# Reading a nanobody interface on an S23 ribosomal protein

The starting design was a 119-residue nanobody modelled against an S23 ribosomal protein from the Parcubacteria group, possibly just one domain of it. Every structure here, and every gain, loss or tie, was computed rather than measured.

Target: MGNIKSFKELKVWQKAHQLAIKIYQITKDFPSEEKFGLTSQIRRAAVSVASNIVEGFRRYSNKASKNFYDISDGSLEELKYQLLLSVELGYIEQNIYNESLNLAEEISKMLHAWSKTQM

Starting nanobody: QVKLQESGGGLVQPGGSLRLSCASSVPNSDFNNMGWYRQAPGKQRELVAGITSAGYTRYADSVKGRFTISRDDAKNTVFLQMNSLTTEDTAVYYCNAYRIINFTITNYWGQGTQVTVSS

Here is the predicted structure of the unmutated complex.
């Protein structure tokens, strides 16, 4: 852990938290028929990215930490697909898709780098 | 090699109607989205209407209820029916289409057609 004492100090978590907030804002404008469909699913995936970084941070075993970081990465890939589906269904504009995808890809790179330093 | 060609622009009195057409040199099915943007002098290009390959439509608030986007995939054409025109609708109208390749959006644009609403 070095000098990092809280998950809130992790840059990867800060970005994942930012993405989760963005997804909640974006999905406010989704059709009401998606309330228990895509809206619910994409929000769950976005929260799962940040939540599993928090879970991995608390573990003192590198193997246990990696398991949570792998789940976070899986949730991030799921989120990228849900963003693709959202733009293809016309629920979001291409500029919002690009911004969200770029942020998701940045988080993926940071997560891999962070996970690698914990091995 | 993708070409989009607009037609149907012109001069019209307030309250009048115009129908814009956009012919594509490739099948409409090659695109994830087709649509119309407009740019008035001194303003940024803005979305007017879009239609996805699945048939979902999207409209700018300023044109809802007055404009209708449609497509004829047998003829590789997308249309914009513009009713109840006002002087605020005066702009160059651009046909747009995009593909999503490896999660990346690639845009294609027509050359534009002038719509002028004036008494």
């Amino acid at each position: 852990m070095g000098n990092i004492k809280s998950f809130k100090e992790l840059k990867v978590w800060q970005k994942a938290h930012q993405l989760a907030i963005k997804i909640y804002q974006i999905t406010k404008d989704f059709p009401s028929e998606e309330k228990f469909g895509l809206t619910s699913q994409i929000r769950r995936a976005a929260v799962s990215v940040a939540s599993n970084i928090v879970e991995g941070f608390r573990r003192y075993s590198n193997k246990a930490s990696k398991n949570f970081y792998d789940i976070s990465d899986g949730s991030l890939e799921e989120l990228k697909y849900q963003l693709l589906l959202s733009v293809e269904l016309g629920y979001i504009e291409q500029n919002i898709y690009n911004e969200s995808l770029n942020l998701a890809e940045e988080i993926s790179k940071m997560l891999h780098a962070w996970s690698k330093t914990q091995m | 090699q993708v070409k989009l060609q607009e037609s149907g622009g012109g001069l019209v009195q307030p309250g009048g109607s115009l129908r814009l057409s956009c012919a594509s040199s490739v099948p409409n099915s090659d695109f994830n989205n087709m649509g119309w943007y407009r740019q008035a002098p001194g303003k940024q290009r803005e979305l007017v209407a879009g239609i996805t390959s699945a048939g979902y439509t999207r409209y700018a608030d300023s044109v809802k209820g007055r404009f209708t986007i449609s497509r004829d995939d047998a003829k590789n054409t997308v249309f914009l029916q513009m009713n109840s025109l006002t002087t605020e609708d005066t702009a160059v109208y651009y046909c747009n289409a995009y593909r999503i390749i490896n999660f990346t959006i690639t845009n294609y644009w027509g050359q534009g057609t002038q719509v002028t609403v004036s008494s």

Numbering runs sequentially along each chain, without an antibody scheme. Of the nanobody's three binding loops, CDR3 lay against the target's helices, reaching from Lys80 and Leu84 to Gln94, Tyr97 and Leu101. CDR2 met the target's Glu88 and Leu89 at the end of a helix, and Gly90 and Glu93 in the loop beyond. CDR1 hydrogen-bonded to target Glu88, while the framework's Tyr37 and Leu47 met target Gln94 and Glu93, respectively.

## 1. Position 52

The first variant changed threonine 52 to serine in CDR2, where the threonine had rested against target Glu88. With this change, the nanobody was predicted to bind better, and it became the running best.

Ser52 hydrogen-bonded to the backbone of target Leu89, and the binder's Tyr56 moved from Leu89 onto target Pro31, Gly90 and Tyr91. Shedding a methyl group while keeping the hydroxyl probably let CDR2 settle against the helix end.

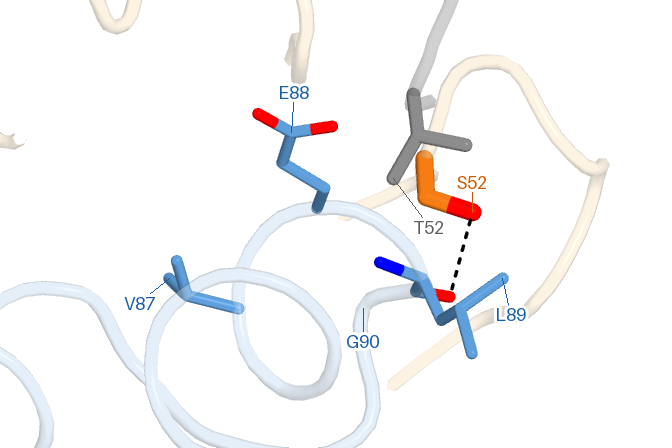
Threonine 52 to serine near target Val87, Glu88, Leu89 and Gly90, with the old side chain gray, the new one orange and the target blue. Only one of the repeated predictions is pictured each time, with dashes for its possible hydrogen bonds; the description keeps to bonds found in a majority of the models.

## 2. Positions 54, 98, 100 and 107

Next came alanine 54 to valine in CDR2, with tyrosine 98 to phenylalanine, isoleucine 100 to valine and asparagine 107 to serine in CDR3. On the target, Ala54 had grazed Leu89, Tyr98 had touched Gln94, Ile100 had covered Leu84 and Val87, and Asn107 had hydrogen-bonded to Gln94. Relative to the running best, these changes greatly strengthened the predicted association, and all were carried forward.

Val54 sat more fully against target Leu89, Phe98 added Val87, Val100 kept Leu84, and Ser107 preserved the hydrogen bond. A closer hydrophobic fit may explain the gain, though no single change can be credited.

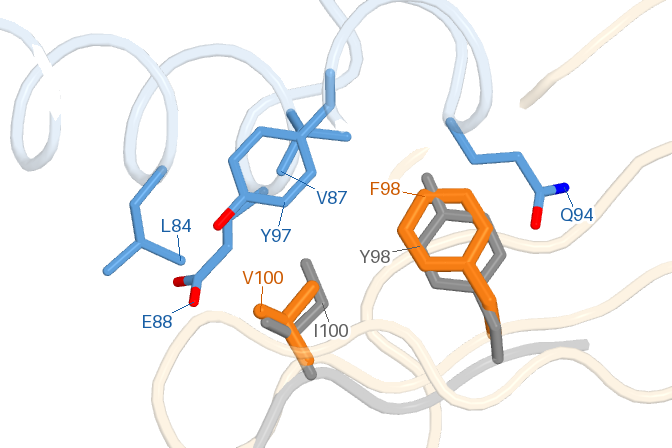
Isoleucine 100 to valine and tyrosine 98 to phenylalanine near target Leu84, Val87 and Gln94.

## 3. Positions 96, 100, 103 and 107

This CDR3 variant combined asparagine 96 to glycine, valine 100 to asparagine, phenylalanine 103 to threonine and serine 107 to glycine. Asn96 and Ser107 had hydrogen-bonded to target Gln94, while Val100 and Phe103 had shared target Leu84. When it came to this set, predicted binding got far worse.

No reliable placement emerged. Glycine has no side chain for hydrogen bonding, and asparagine and threonine offer little hydrophobic cover, so either loss could have mattered.

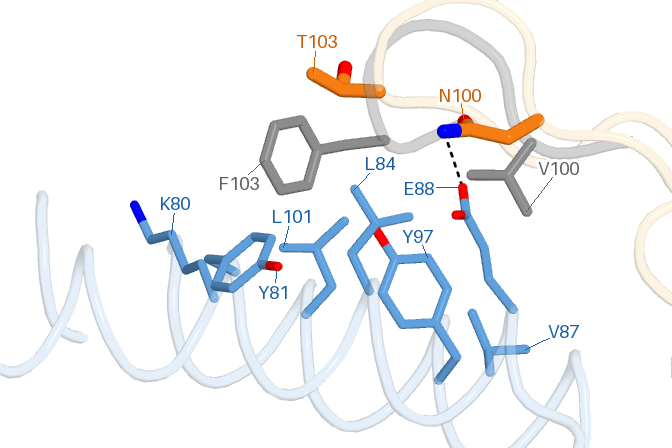
Phenylalanine 103 to threonine and valine 100 to asparagine near target Lys80, Leu84 and Tyr97.

## 4. Positions 32, 33, 102 and 106

CDR1 received asparagine 32 to alanine and asparagine 33 to valine, and CDR3 received asparagine 102 to aspartate and threonine 106 to isoleucine. Asn32 had leaned on target Glu88 and Asn33 had hydrogen-bonded to the backbone of target Val87; the other two had no lasting contacts. With these changes, the nanobody was expected to bind better, and it became the running best.

Ala32 stayed against target Glu88, Val33 only brushed the surface, and Asp102 and Ile106 remained clear of it. The binder's Tyr37 also lost its hydrogen bonds to the target, so the contacts do not explain the gain.

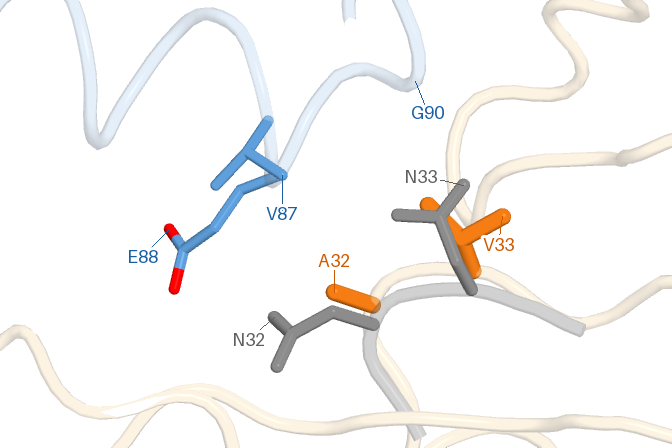
Asparagine 33 to valine and asparagine 32 to alanine near target Val87, Glu88 and Gly90.

## 5. Positions 28, 99, 101 and 107

Asparagine 28 to isoleucine in CDR1 accompanied arginine 99 to lysine, isoleucine 101 to valine and serine 107 to asparagine in CDR3. Only Ser107 had engaged the target, through Gln94. Relative to the running best, the changes left the predicted association about the same, and they were not kept.

Asn107 made the same hydrogen bond and the others stayed off the interface, which probably explains the tie.

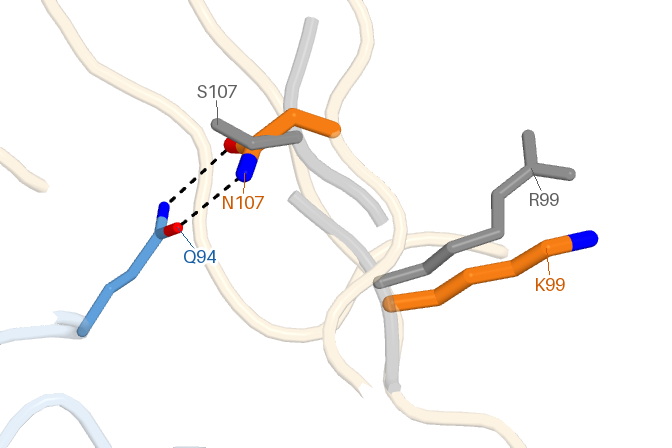
Serine 107 to asparagine and arginine 99 to lysine, with target Gln94.

## 6. Position 103

Phenylalanine 103 to lysine was tried alone. The CDR3 ring had nestled against target Lys80, Leu84 and Leu101, with its backbone hydrogen-bonded to target Tyr97. For this change, computed binding got worse.

The backbone bond survived, but the side-chain packing vanished. A flexible, charged lysine is probably a poor substitute for a flat ring among leucines, especially beside another lysine.

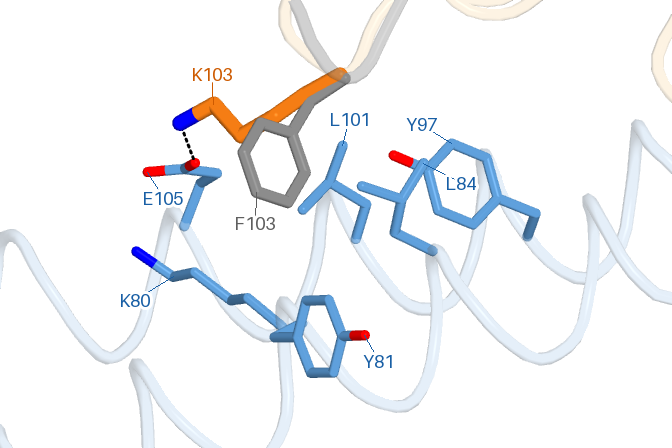
Phenylalanine 103 to lysine near target Lys80, Leu84, Tyr97 and Leu101.

## 7. Positions 32, 98, 103 and 105

Here the changes were alanine 32 to leucine, phenylalanine 98 to tyrosine, phenylalanine 103 to glutamine and isoleucine 105 to leucine. On the target, Ala32 had touched Glu88, Phe98 had met Val87 and Gln94, Phe103 had covered Leu84 and Leu101, and Ile105 had lain against Gln94 and Tyr97. With this set, the nanobody was predicted to bind far worse.

Its position became uncertain. Polar glutamine in place of the ring is a plausible cause, but the other changes may have contributed.

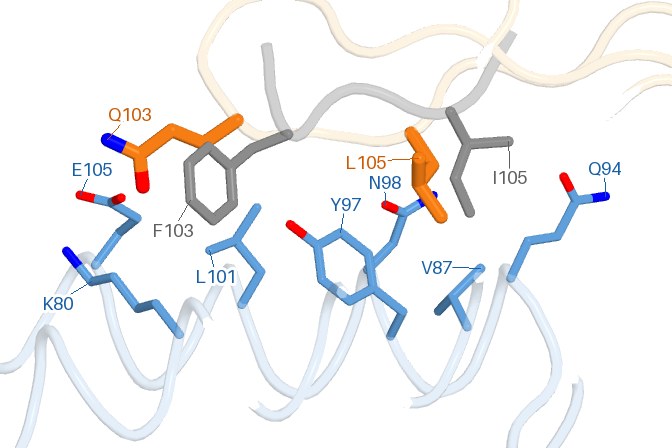
Isoleucine 105 to leucine and phenylalanine 103 to glutamine near target Gln94, Tyr97 and Leu101.

## 8. Positions 52, 56, 100 and 105

This variant joined serine 52 to isoleucine and tyrosine 56 to lysine with valine 100 to aspartate and isoleucine 105 to glycine. On the target, Ser52 had bonded to Leu89, Tyr56 had covered Pro31, Val100 had met Leu84 and Glu88, and Ile105 had touched Tyr97. Relative to the running best, the modelled association weakened greatly.

No dependable complex formed. Among several possible problems, Asp100 would put negative charge beside target Glu88, and Gly105 would leave a gap.

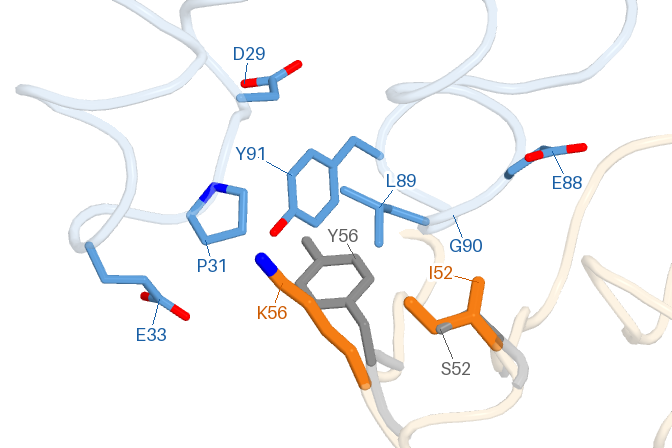
Tyrosine 56 to lysine and serine 52 to isoleucine, laid onto the earlier pose near target Pro31, Leu89 and Tyr91.

## 9. Positions 56, 58, 105 and 107

Tyrosine 56 to phenylalanine and arginine 58 to serine came with isoleucine 105 to valine and serine 107 to arginine. The CDR2 pair had met target Tyr91, with Arg58 bonding to its backbone, and the CDR3 pair had met target Gln94. When it came to these changes, predicted binding got much worse.

The pose was unresolved. Serine may be too short to replace Arg58, and arginine may crowd position 107.

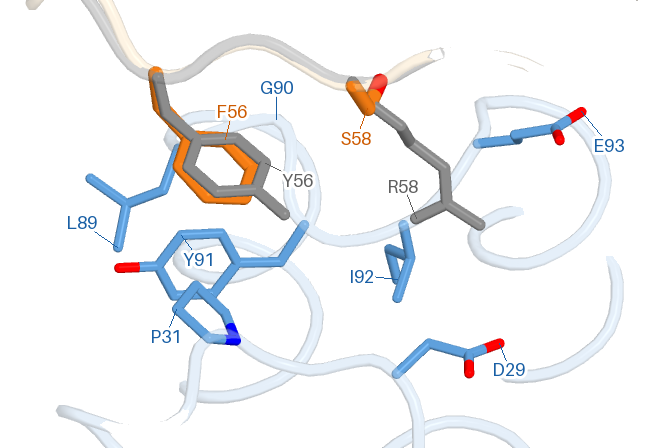
Tyrosine 56 to phenylalanine and arginine 58 to serine, laid onto the earlier pose near target Pro31, Tyr91 and Glu93.

## 10. Positions 56, 98, 100 and 107

The changes were tyrosine 56 to methionine, phenylalanine 98 to arginine, valine 100 to arginine and serine 107 to valine. The old residues had contacted target Pro31, Val87, Leu84 and Gln94, respectively. With them replaced, the nanobody was expected to bind far worse.

It could not be placed with confidence. Two arginines would bring bulk and charge to a hydrophobic patch, and valine lacks serine's hydrogen-bonding hydroxyl.

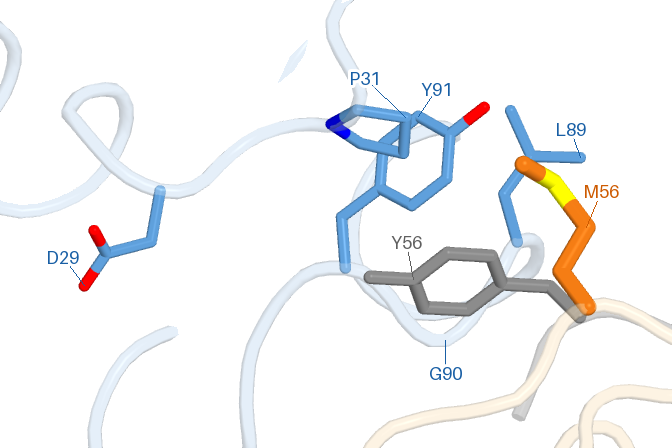
Tyrosine 56 to methionine near target Pro31, Gly90 and Tyr91.

## 11. Positions 33, 52, 56 and 58

Valine 33 to glycine accompanied serine 52 to arginine, tyrosine 56 to valine and arginine 58 to asparagine. Val33 had skimmed target Val87, while the CDR2 trio had held target Leu89 through Tyr91, along with Pro31. Relative to the running best, these changes weakened the predicted association.

Arg52 formed a salt bridge with target Glu93 and hydrogen bonds to the target backbone at Val87 and Ile92, while Asn58 bonded to the backbone of target Gly90. However, Val56 only grazed target Leu89, Gly33 lost contact, and Ala32 and Val100 left target Glu88. The new polar links apparently could not repay the lost packing.

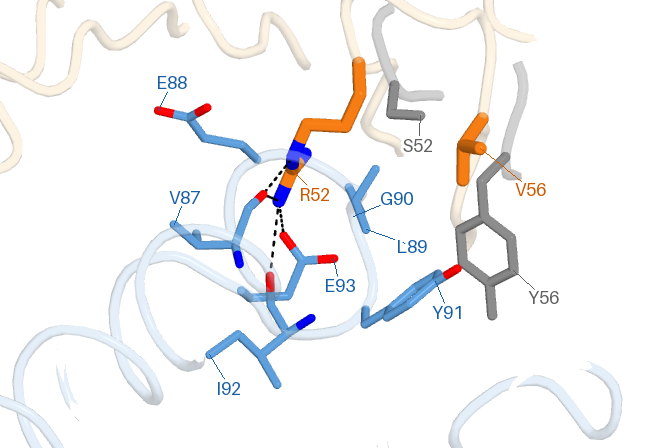
Serine 52 to arginine and tyrosine 56 to valine near target Val87, Leu89, Ile92 and Glu93.

## 12. Positions 54, 56, 58 and 98

Next were valine 54 to tryptophan, tyrosine 56 to lysine, arginine 58 to isoleucine and phenylalanine 98 to aspartate. The old residues had met target Leu89, Pro31, Tyr91 and Val87, respectively. For this combination, computed binding got far worse.

No trustworthy pose was found. Tryptophan may have been too bulky, and charges replaced two contacting rings, but these effects cannot be separated.

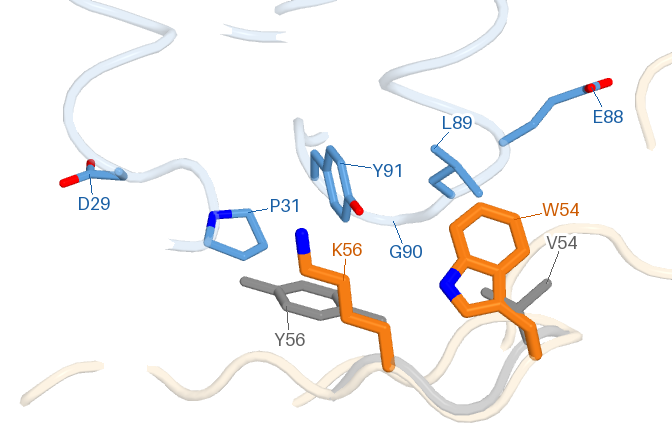
Tyrosine 56 to lysine and valine 54 to tryptophan, laid onto the earlier pose near target Pro31, Leu89 and Tyr91.

## 13. Positions 52, 103, 105 and 107

This variant carried serine 52 to leucine, phenylalanine 103 to leucine, isoleucine 105 to phenylalanine and serine 107 to alanine. The serines had hydrogen-bonded to target Leu89 and Gln94, and the other two had both contacted target Tyr97. With these changes, the nanobody was predicted to bind much worse.

Its placement was doubtful. Every replacement was hydrophobic, suggesting that greasiness alone could not stand in for shape and hydroxyl groups.

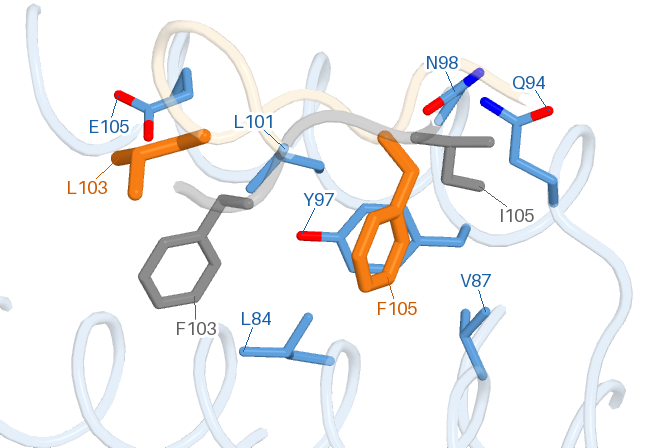
Isoleucine 105 to phenylalanine and phenylalanine 103 to leucine near target Leu84, Gln94 and Tyr97.

## 14. Positions 33, 100, 103 and 105

Valine 33 to tryptophan came with valine 100 to proline, phenylalanine 103 to serine and isoleucine 105 to valine. Val33 had lightly touched target Val87, and the CDR3 trio had covered target Leu84, Tyr97 and Leu101. Relative to the running best, the modelled association weakened sharply.

No clear binding mode remained. Proline could have distorted CDR3, while serine would leave the ring's site largely empty.

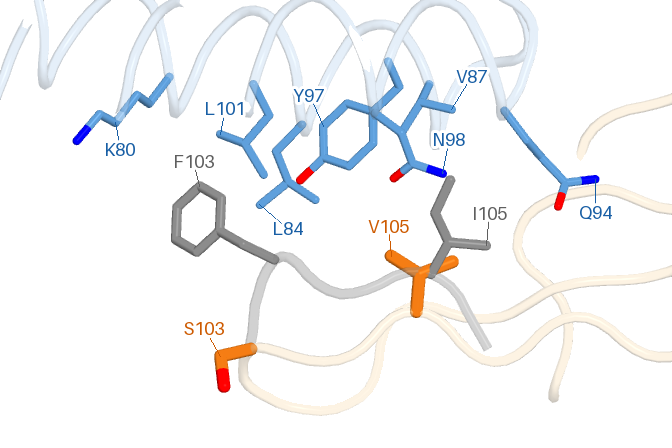
Phenylalanine 103 to serine and isoleucine 105 to valine, laid onto the earlier pose near target Leu84, Tyr97 and Leu101.

## 15. Position 105

Isoleucine 105 to phenylalanine was now made alone, where the CDR3 isoleucine had fitted against target Gln94 and Tyr97. When it came to this change, predicted binding got far worse.

One substitution was enough to leave the pose uncertain, and it could account for variant 13 as well. The site probably needs isoleucine's branched shape and cannot accommodate a rigid ring.

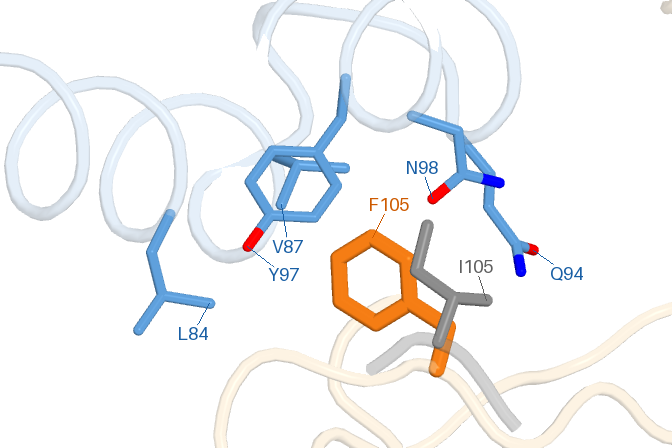
Isoleucine 105 to phenylalanine near target Val87, Gln94 and Tyr97.

## 16. Position 52

Serine 52 to aspartate replaced the CDR2 hydroxyl that had bonded to the backbone of target Leu89. With this change, the nanobody was expected to bind far worse.

Asp52 made no lasting contact, and its neighbors Val54, Tyr56 and Arg58 all lost interactions. A carboxylate cannot donate a hydrogen bond to a backbone carbonyl, and target Glu88 and Glu93 may have repelled it.

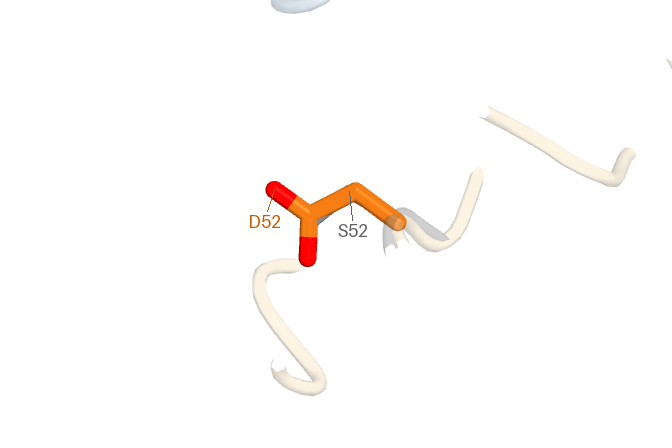
Serine 52 to aspartate, with the old binder laid onto the new pose and no target residues drawn.

## 17. Positions 32, 33, 98 and 103

Alanine 32 to arginine and valine 33 to leucine joined phenylalanine 98 to tyrosine and phenylalanine 103 to histidine. The CDR1 pair had sat by target Glu88, Phe98 by target Val87, and Phe103 by target Leu84 and Leu101. Relative to the running best, these changes greatly weakened the predicted association.

No convincing pose emerged. Both rings became more polar and both CDR1 side chains grew, so poorer packing and crowding are both plausible.

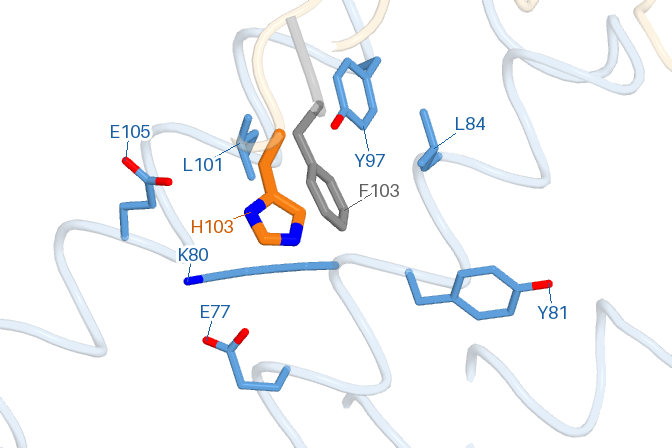
Phenylalanine 103 to histidine near target Lys80, Leu84, Tyr97 and Leu101.

## What this target wants

The best design was variant 4, which accumulated the changes from variants 1, 2 and 4. It had a confidently modelled interface and was predicted to bind far better than the start.

Final nanobody: QVKLQESGGGLVQPGGSLRLSCASSVPNSDFAVMGWYRQAPGKQRELVAGISSVGYTRYADSVKGRFTISRDDAKNTVFLQMNSLTTEDTAVYYCNAFRVIDFTIISYWGQGTQVTVSS

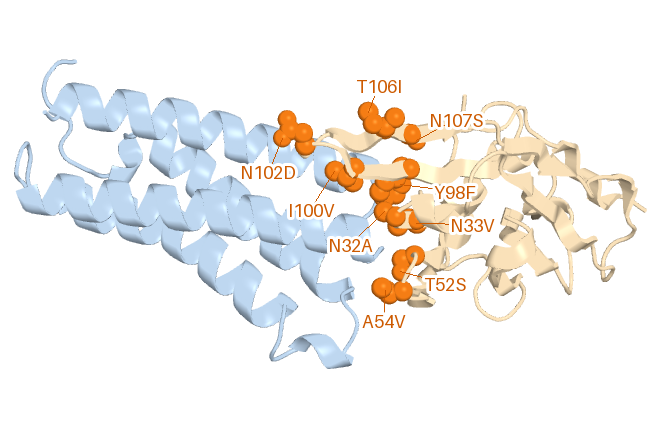
The final complex, with the target pale blue, the binder pale orange and side chains that differ from the start as orange spheres.

In CDR3, the predictions favor closely fitted hydrophobic side chains: Phe103 against target Lys80, Leu84 and Leu101, Ile105 against target Gln94 and Tyr97, and Phe98 and Val100 over target Val87 and Leu84. Small polar side chains at 96 and 107 supply hydrogen bonds to target Gln94, with serine or asparagine apparently serving at 107.

In CDR2, they favor a small hydroxyl at 52 for the backbone of target Leu89, with Val54 alongside, Tyr56 over target Pro31, Gly90 and Tyr91, and Arg58 reaching the Tyr91 backbone. The evidence is firmest at 52, 103 and 105, the only positions changed alone.

The clearest things to avoid, by these predictions, are an acid at 52, lysine at 103 and phenylalanine at 105. More tentatively, they disfavor trading fitted hydrophobic contacts for charged ones, even when a new salt bridge comes with the trade.